Biochemist: The target is an Rrf2 family transcriptional regulator from Chloroflexota, with this sequence: MLMEITRQADYAVRAMVHLGSVPPDTRVSSAAISRAQRVPLPFLTKVIAQLVHAGLVTTSRGMGGGVALTRSPEEISLLDILEAVEGPITLNRCLMRGITCELQNTCAVHDVWAEIQKHIVEELKQVSLAYLVEAQAAKSAGKPFQLPAALMRM

The binder is a nanobody, which starts as: QVQLQESGGGLVQAGGSLRLSCTYSGQTDSIYGLGWFRQAPGKERETVATIFTVTGYIQYADAVKGRFTISRDNAKDTVYLEMNSLKPEDTAVYYCASAVLSRYSLSWDNWGQGTQVTVSS

The predicted pose of the binder on its target:
Amino acid sequence: MLMEITRQADYAVRAMVHLGSVPPDTRVSSAAISRAQRVPLPFLTKVIAQLVHAGLVTTSRGMGGGVALTRSPEEISLLDILEAVEGPITLNRCLMRGITCELQNTCAVHDVWAEIQKHIVEELKQVSLAYLVEAQAAKSAGKPFQLPAALMRM
Amino acid sequence: QVQLQESGGGLVQAGGSLRLSCTYSGQTDSIYGLGWFRQAPGKERETVATIFTVTGYIQYADAVKGRFTISRDNAKDTVYLEMNSLKPEDTAVYYCASAVLSRYSLSWDNWGQGTQVTVSS
């Protein structure tokens, strides 16, 4: 069975990368984001509402309006974006808040799921929007991307 | 392997202006961010202004918005900080720094020696 991110999560990441790639005082219309990122406008409208609710973007109406980030791309993580549209990351039902499995105290698989989930969450939290924006722009410009050897263990 | 050298600091009266310069050299194609930071005596170092080098995205600290301008001259491998309407609270050692792409983030790994800015009342 394949583990895939949702369409909503994919679209949220695309929207946020686009917003992080424009100047800080720029508001971008939903239609412009939809065209640039090839996201159907009805889906994008719902995703933007979720991002507003999570405090990652603001919207305004009228001429000169649109969508803008609430803070620096360095202060926004991939985890923030995913949780805005998916809620807390959960690998298995027994790890969901308010769920109790009869075997929880003796189930070795429960502990394995909890540990793997913790690592996934920690890795997603370390991925900044600033990195995604700059790395994407570098790739588009043909600039070589290399991970420094000293950082391979992080 | 990026070396940074600040210049342009000094003593200035409140309300005055100053332009800081920072030249960078070495592995400059690894630079994904350039920025100005400052540290006042007894305080932690804080961000003043940053620019991402591929997109041109610029960010300012709230305390300096509208008064300071960061800019870059790629031909001279130099980043500038134009400081206008200076206040005594702006007194600090100003540092230039560069960022590399590290594992999934920008890392501010390279720092200059700093230049003193003193604003008298």

Which part of the target are we looking at?

Structural biologist: A surface of helices and loops, formed by target residues G20 to D25, S72 to E74, and much of the stretch from E123 to L151. Numbering is sequential along each chain, so the nanobody follows no antibody scheme. Every structure and binding effect here is computed, so treat each as a plausible estimate rather than a measurement.

Biochemist: Each trial builds on the best design so far, the parent. What does I58->T do in trial 1?

Structural biologist: I58->T is predicted to impair binding. It puts a smaller, polar side chain in the binder's CDR2 loop. Neither the starting design nor this variant can be placed reliably on the target, so contacts offer no explanation. The parent keeps I58.

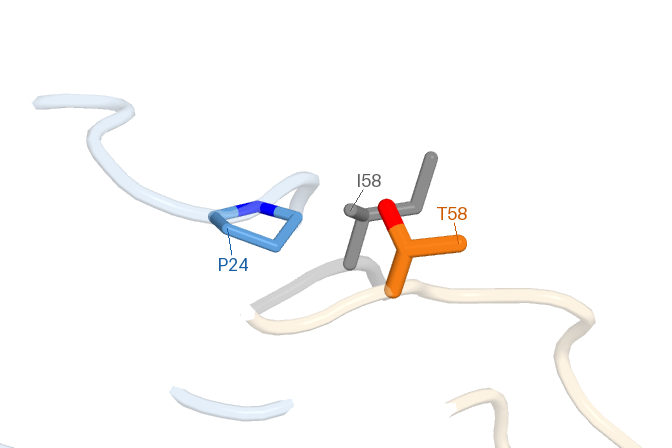
The I58->T change is shown with target P24, with the old side chain in gray, the new one in orange and the target in blue. Only one of the repeated predictions is pictured each time, with dashes for its possible hydrogen bonds; some don't hold up in repeat predictions, and the text doesn't count them.

Biochemist: And V54->N in trial 2, in the same loop?

Structural biologist: With V54->N, computed binding goes down. A small hydrophobic side chain becomes a polar amide, but the binder's placement is uncertain both before and after, so I can't point to a lost interaction. V54 stays.

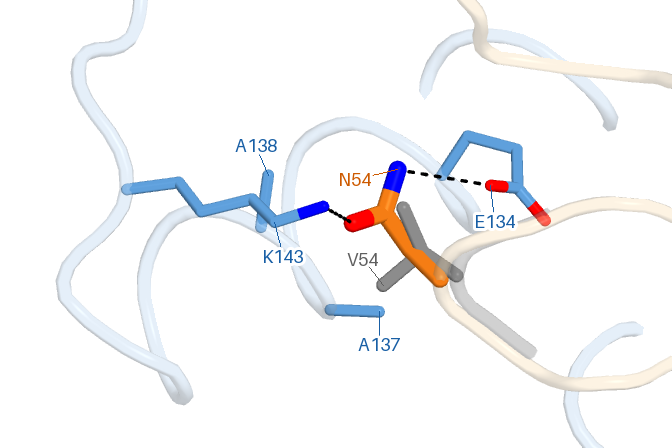
The V54->N change is shown with target E134, A137, A138 and K143.

Biochemist: Trial 3 is Y57->E. What does a charge do there?

Structural biologist: The Y57->E variant is predicted to bind more weakly. An aromatic ring in CDR2 gives way to a carboxylate, again with no trustworthy pose to interpret. The starting design remains the parent.

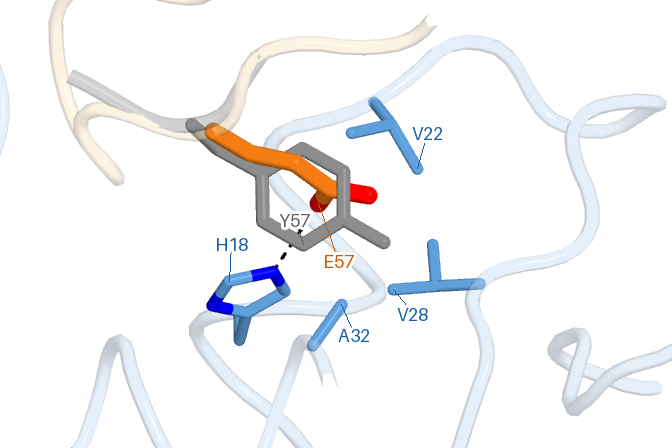
The Y57->E change is shown with target H18, V22, V28 and A32, with the old binder overlaid on the new pose.

Biochemist: What about F52->W/Y104->W in trial 4?

Structural biologist: F52->W/Y104->W is predicted to improve binding, and this design becomes the parent. It also has a credible pose. In CDR2, the binder's W52 rests against target E74 and E134. In CDR3, W104 lies against target V127, Y131, L147 and L151, hydrogen bonds to E123, and pairs its backbone with that of S128. Tryptophan offers a broader ring system than either old residue, which may help seat both loops. The changes come together, though, so neither can take the credit alone.

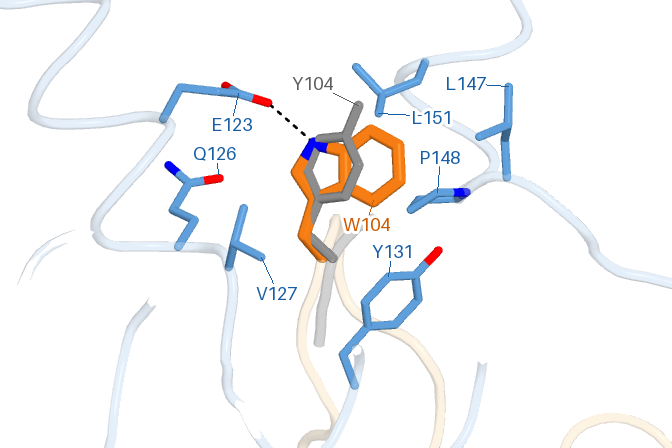
The Y104->W change is shown with target residues including E123, V127, Y131, L147 and L151.

Biochemist: Trial 5 makes L101->Q in CDR3. How does it fare?

Structural biologist: Computed binding goes up with L101->Q. The leucine touches target Y131. Glutamine keeps that contact, adds one with target F145, and hydrogen bonds to the backbone of target Q146. It probably suits this spot because its stem can lie against aromatic rings while its amide finds a polar partner. Q101 is carried forward.

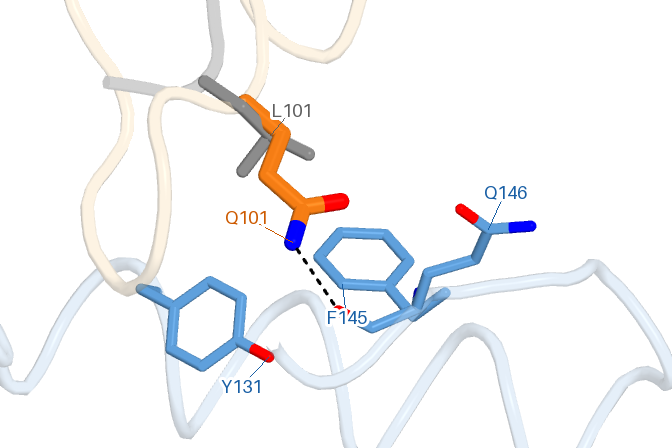
The L101->Q change is shown with target Y131, F145 and Q146.

Biochemist: Trial 6 returns to CDR2 with Y57->L. What happens?

Structural biologist: The Y57->L design is predicted to bind more tightly and is the new parent. Tyrosine lies along target S21, V22, P23 and P24 and hydrogen bonds to the S21 backbone. Leucine still meets S21, V22 and P23, but gives up P24 and the hydrogen bond, so the contacts alone don't explain the gain. A compact hydrophobic side chain may fit this largely nonpolar patch more comfortably. That would agree with glutamate's poor showing here, although that comes from a different parent.

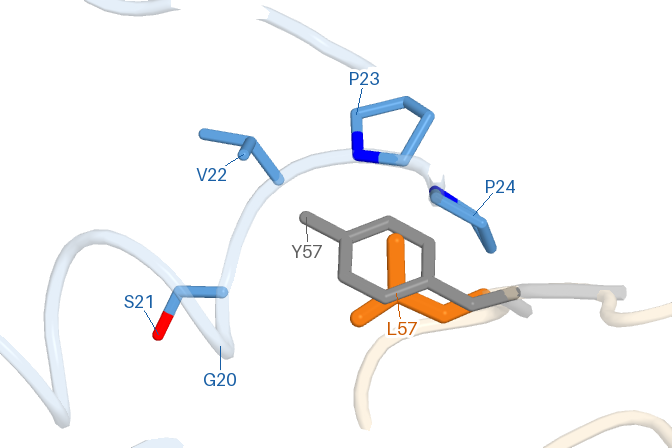
The Y57->L change is shown with target G20, S21, V22, P23 and P24.

Biochemist: What does S105->G do in trial 7?

Structural biologist: S105->G lowers computed binding, so the serine stays. Either residue at this CDR3 position only grazes target Q126, S128 and Y131, which leaves the result unexplained by contacts. Glycine may make the loop more flexible and harder to hold in its bound shape.

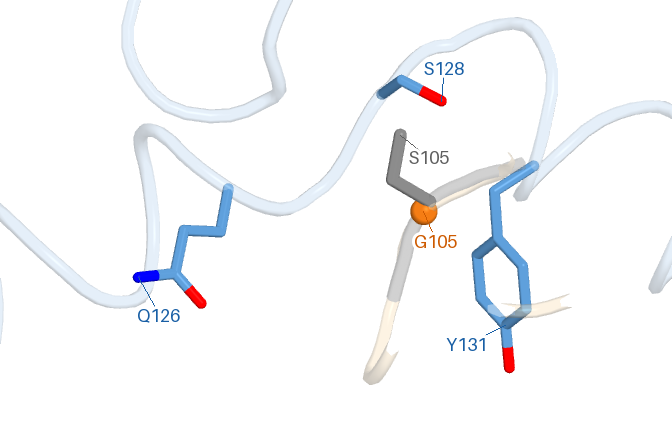
The S105->G change is shown with target Q126, S128 and Y131.

Biochemist: And next door, W104->R in trial 8?

Structural biologist: W104->R is predicted to impair binding severely. In the parent, the tryptophan nestles among target V127, Y131, P148 and L151. Arginine retains only V127 from that group, along with the backbone hydrogen bond to target S128. The binder's neighbouring R103 also loses its salt bridge to target E123. A flexible, charged side chain is probably a poor substitute for a broad ring on this hydrophobic patch. W104 is kept.

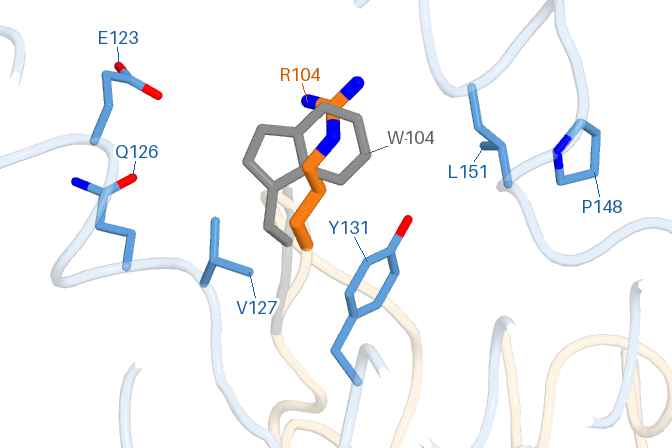
The W104->R change is shown with target E123, Q126, V127, Y131, P148 and L151.

Biochemist: Trial 9 is L106->A, also in CDR3. What is the result?

Structural biologist: Computed binding falls sharply with L106->A. The leucine sits against target Y131 and E134, whereas the alanine variant has no dependable placement at all. A methyl group presumably cannot fill the space beside the tyrosine ring and the glutamate's stem. The parent keeps L106.

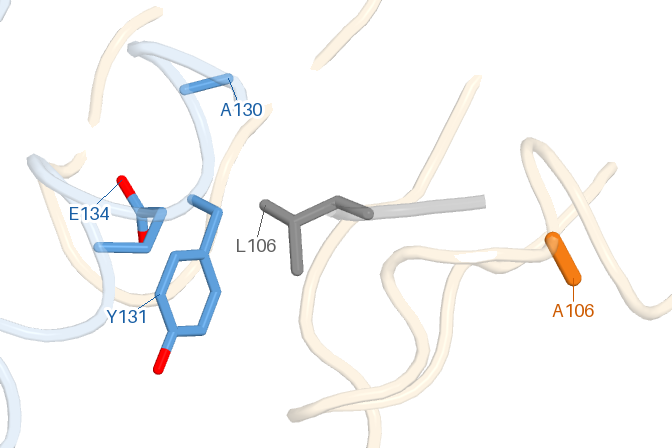
The L106->A variant is overlaid on the parent's pose, with target A130, Y131 and E134.

Biochemist: How does R103->D/S105->N come out in trial 10?

Structural biologist: R103->D/S105->N leaves computed binding about the same, and the parent stands. In CDR3, R103 forms a salt bridge with target E123 and a hydrogen bond with Q126. Aspartate, short and negatively charged, loses both and just brushes target Y131 and P148. Meanwhile, the binder's N105 gains a hydrogen bond to target S128. The gain may offset the losses, or neither may matter much; the paired changes can't tell us which.

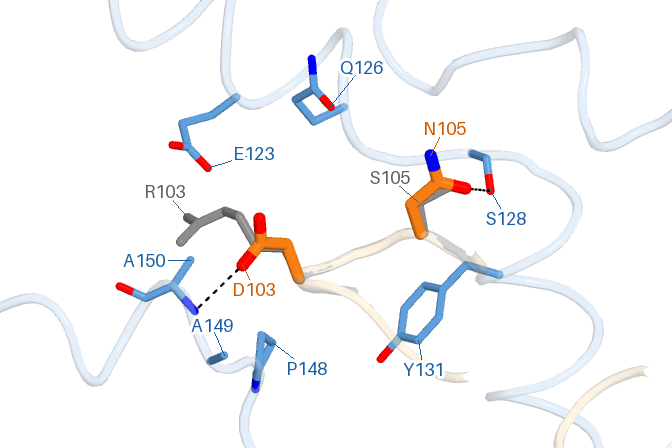
The R103->D/S105->N changes are shown with target residues including E123, Q126, S128, Y131 and P148.

Biochemist: What about R103->K by itself, in trial 11?

Structural biologist: With R103->K, the nanobody is predicted to bind more tightly, and the change is carried forward. Lysine preserves the salt bridge to target E123 and trades the hydrogen bond with Q126 for contact with P148. Its slimmer tip may let it reach the carboxylate while its hydrocarbon chain leans on the proline ring.

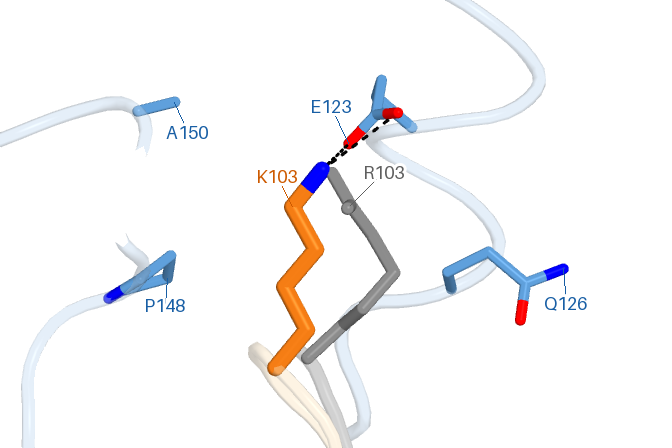
The R103->K change is shown with target E123, Q126, P148 and A150.

Biochemist: Trial 12 makes W52->N in CDR2. What follows?

Structural biologist: The W52->N variant is predicted to bind far more weakly. The parent's tryptophan spans target E74 and E134, and with asparagine the pose becomes uncertain. A polar residue might seem a natural neighbour for glutamates, but their stems are nonpolar, and a large ring can probably cover them as a short amide cannot. W52 stays.

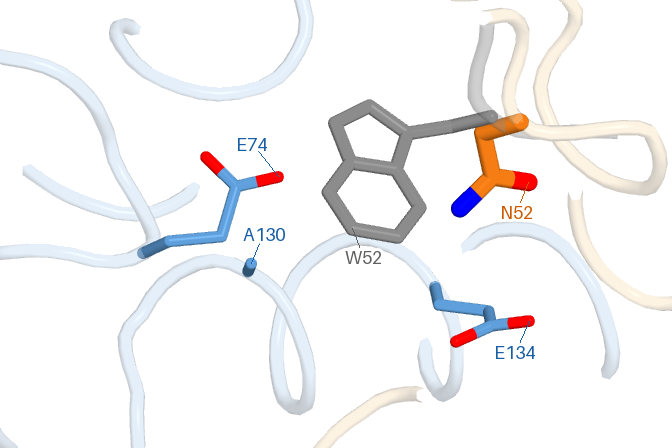
The W52->N change is shown with target E74, A130 and E134.

Biochemist: And W52->A in trial 13?

Structural biologist: W52->A also brings a large drop in computed binding and is set aside. The ring that meets target E74 and E134 is gone, and again there is no reliable pose. Since small polar and small nonpolar replacements fare alike, I infer that this position depends on size and shape.

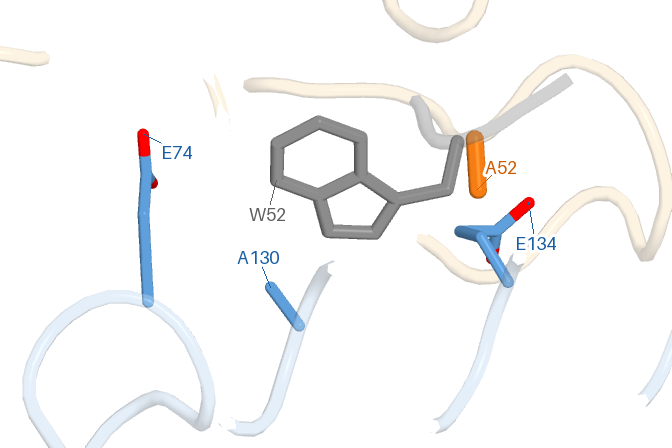
The W52->A variant is overlaid on the parent's pose, with target E74, A130 and E134.

Biochemist: Trial 14 combines S105->G/L106->Q. What does that do?

Structural biologist: S105->G/L106->Q is predicted to impair binding greatly, so neither change is kept. In the parent, S105 skims target Q126, S128 and Y131, while L106 presses against Y131 and E134. The variant cannot be placed with confidence. Glycine is unfavorable by itself in an earlier parent, and the larger loss here suggests that glutamine adds to the damage. That fits a need for hydrophobic bulk at binder position 106, but the glutamine's effect isn't isolated.

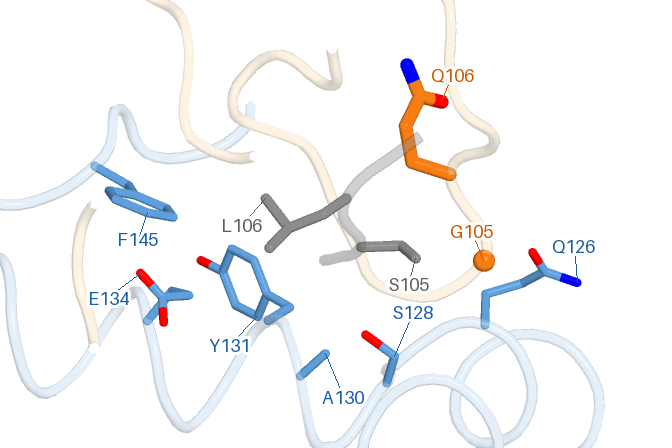
The S105->G/L106->Q variant is overlaid on the parent's pose, with target Q126, S128, A130, Y131, E134 and F145.

Biochemist: What happens with S105->D in trial 15?

Structural biologist: Computed binding is essentially unchanged by S105->D, and the parent keeps its serine. Aspartate forms a hydrogen bond to target S128, where serine makes only glancing contact. The new bond may merely repay the cost of taking a charged group away from water.

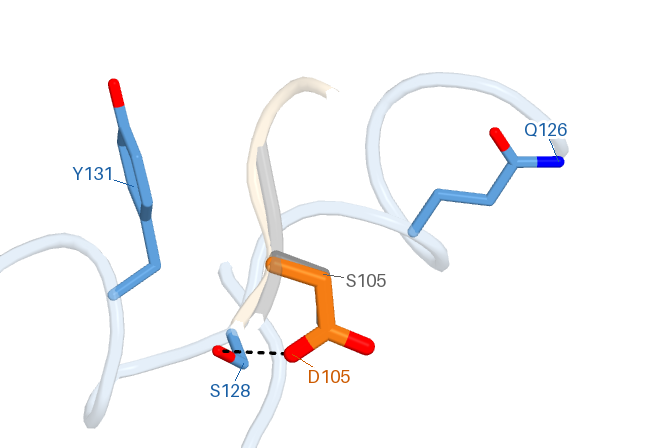
The S105->D change is shown with target Q126, S128 and Y131.

Biochemist: Which design is best overall?

Structural biologist: The one from trial 11, carrying F52->W/Y57->L/L101->Q/R103->K/Y104->W. It is predicted to bind far more tightly than the start, with a confidently modelled interface. Its sequence is: QVQLQESGGGLVQAGGSLRLSCTYSGQTDSIYGLGWFRQAPGKERETVATIWTVTGLIQYADAVKGRFTISRDNAKDTVYLEMNSLKPEDTAVYYCASAVQSKWSLSWDNWGQGTQVTVSS

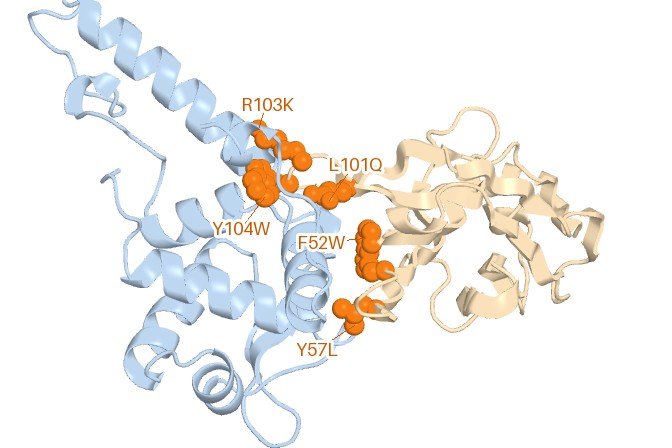
The whole final complex is shown with the target in pale blue, the binder in pale orange and the side chains that differ from the start as orange spheres.

Biochemist: So what does this target want from a binder?

Structural biologist: The predictions favor bulky hydrophobic side chains at binder positions 52, 104 and 106: tryptophan across target E74 and E134, tryptophan on the patch of V127, Y131, P148 and L151, and leucine against Y131 and E134. Around these, they favor leucine at 57 beside target S21 to P23, glutamine at 101 reaching the target's Q146 backbone, and lysine at 103 between target E123 and P148.

Unchanged binder residues complete the modelled interface, though their individual contributions to it are unknown. V54 and T55 hydrogen bond to target E134, and W108 to target E74. Y32 meets target F145, Q59 meets target P24, and framework K65 forms a salt bridge with target D25.

The predictions argue against small residues at binder position 52, arginine at 104, glycine at 105, and alanine or probably glutamine at 106. Position 105 tolerates small polar side chains, but an extra hydrogen bond there brings no clear computed gain.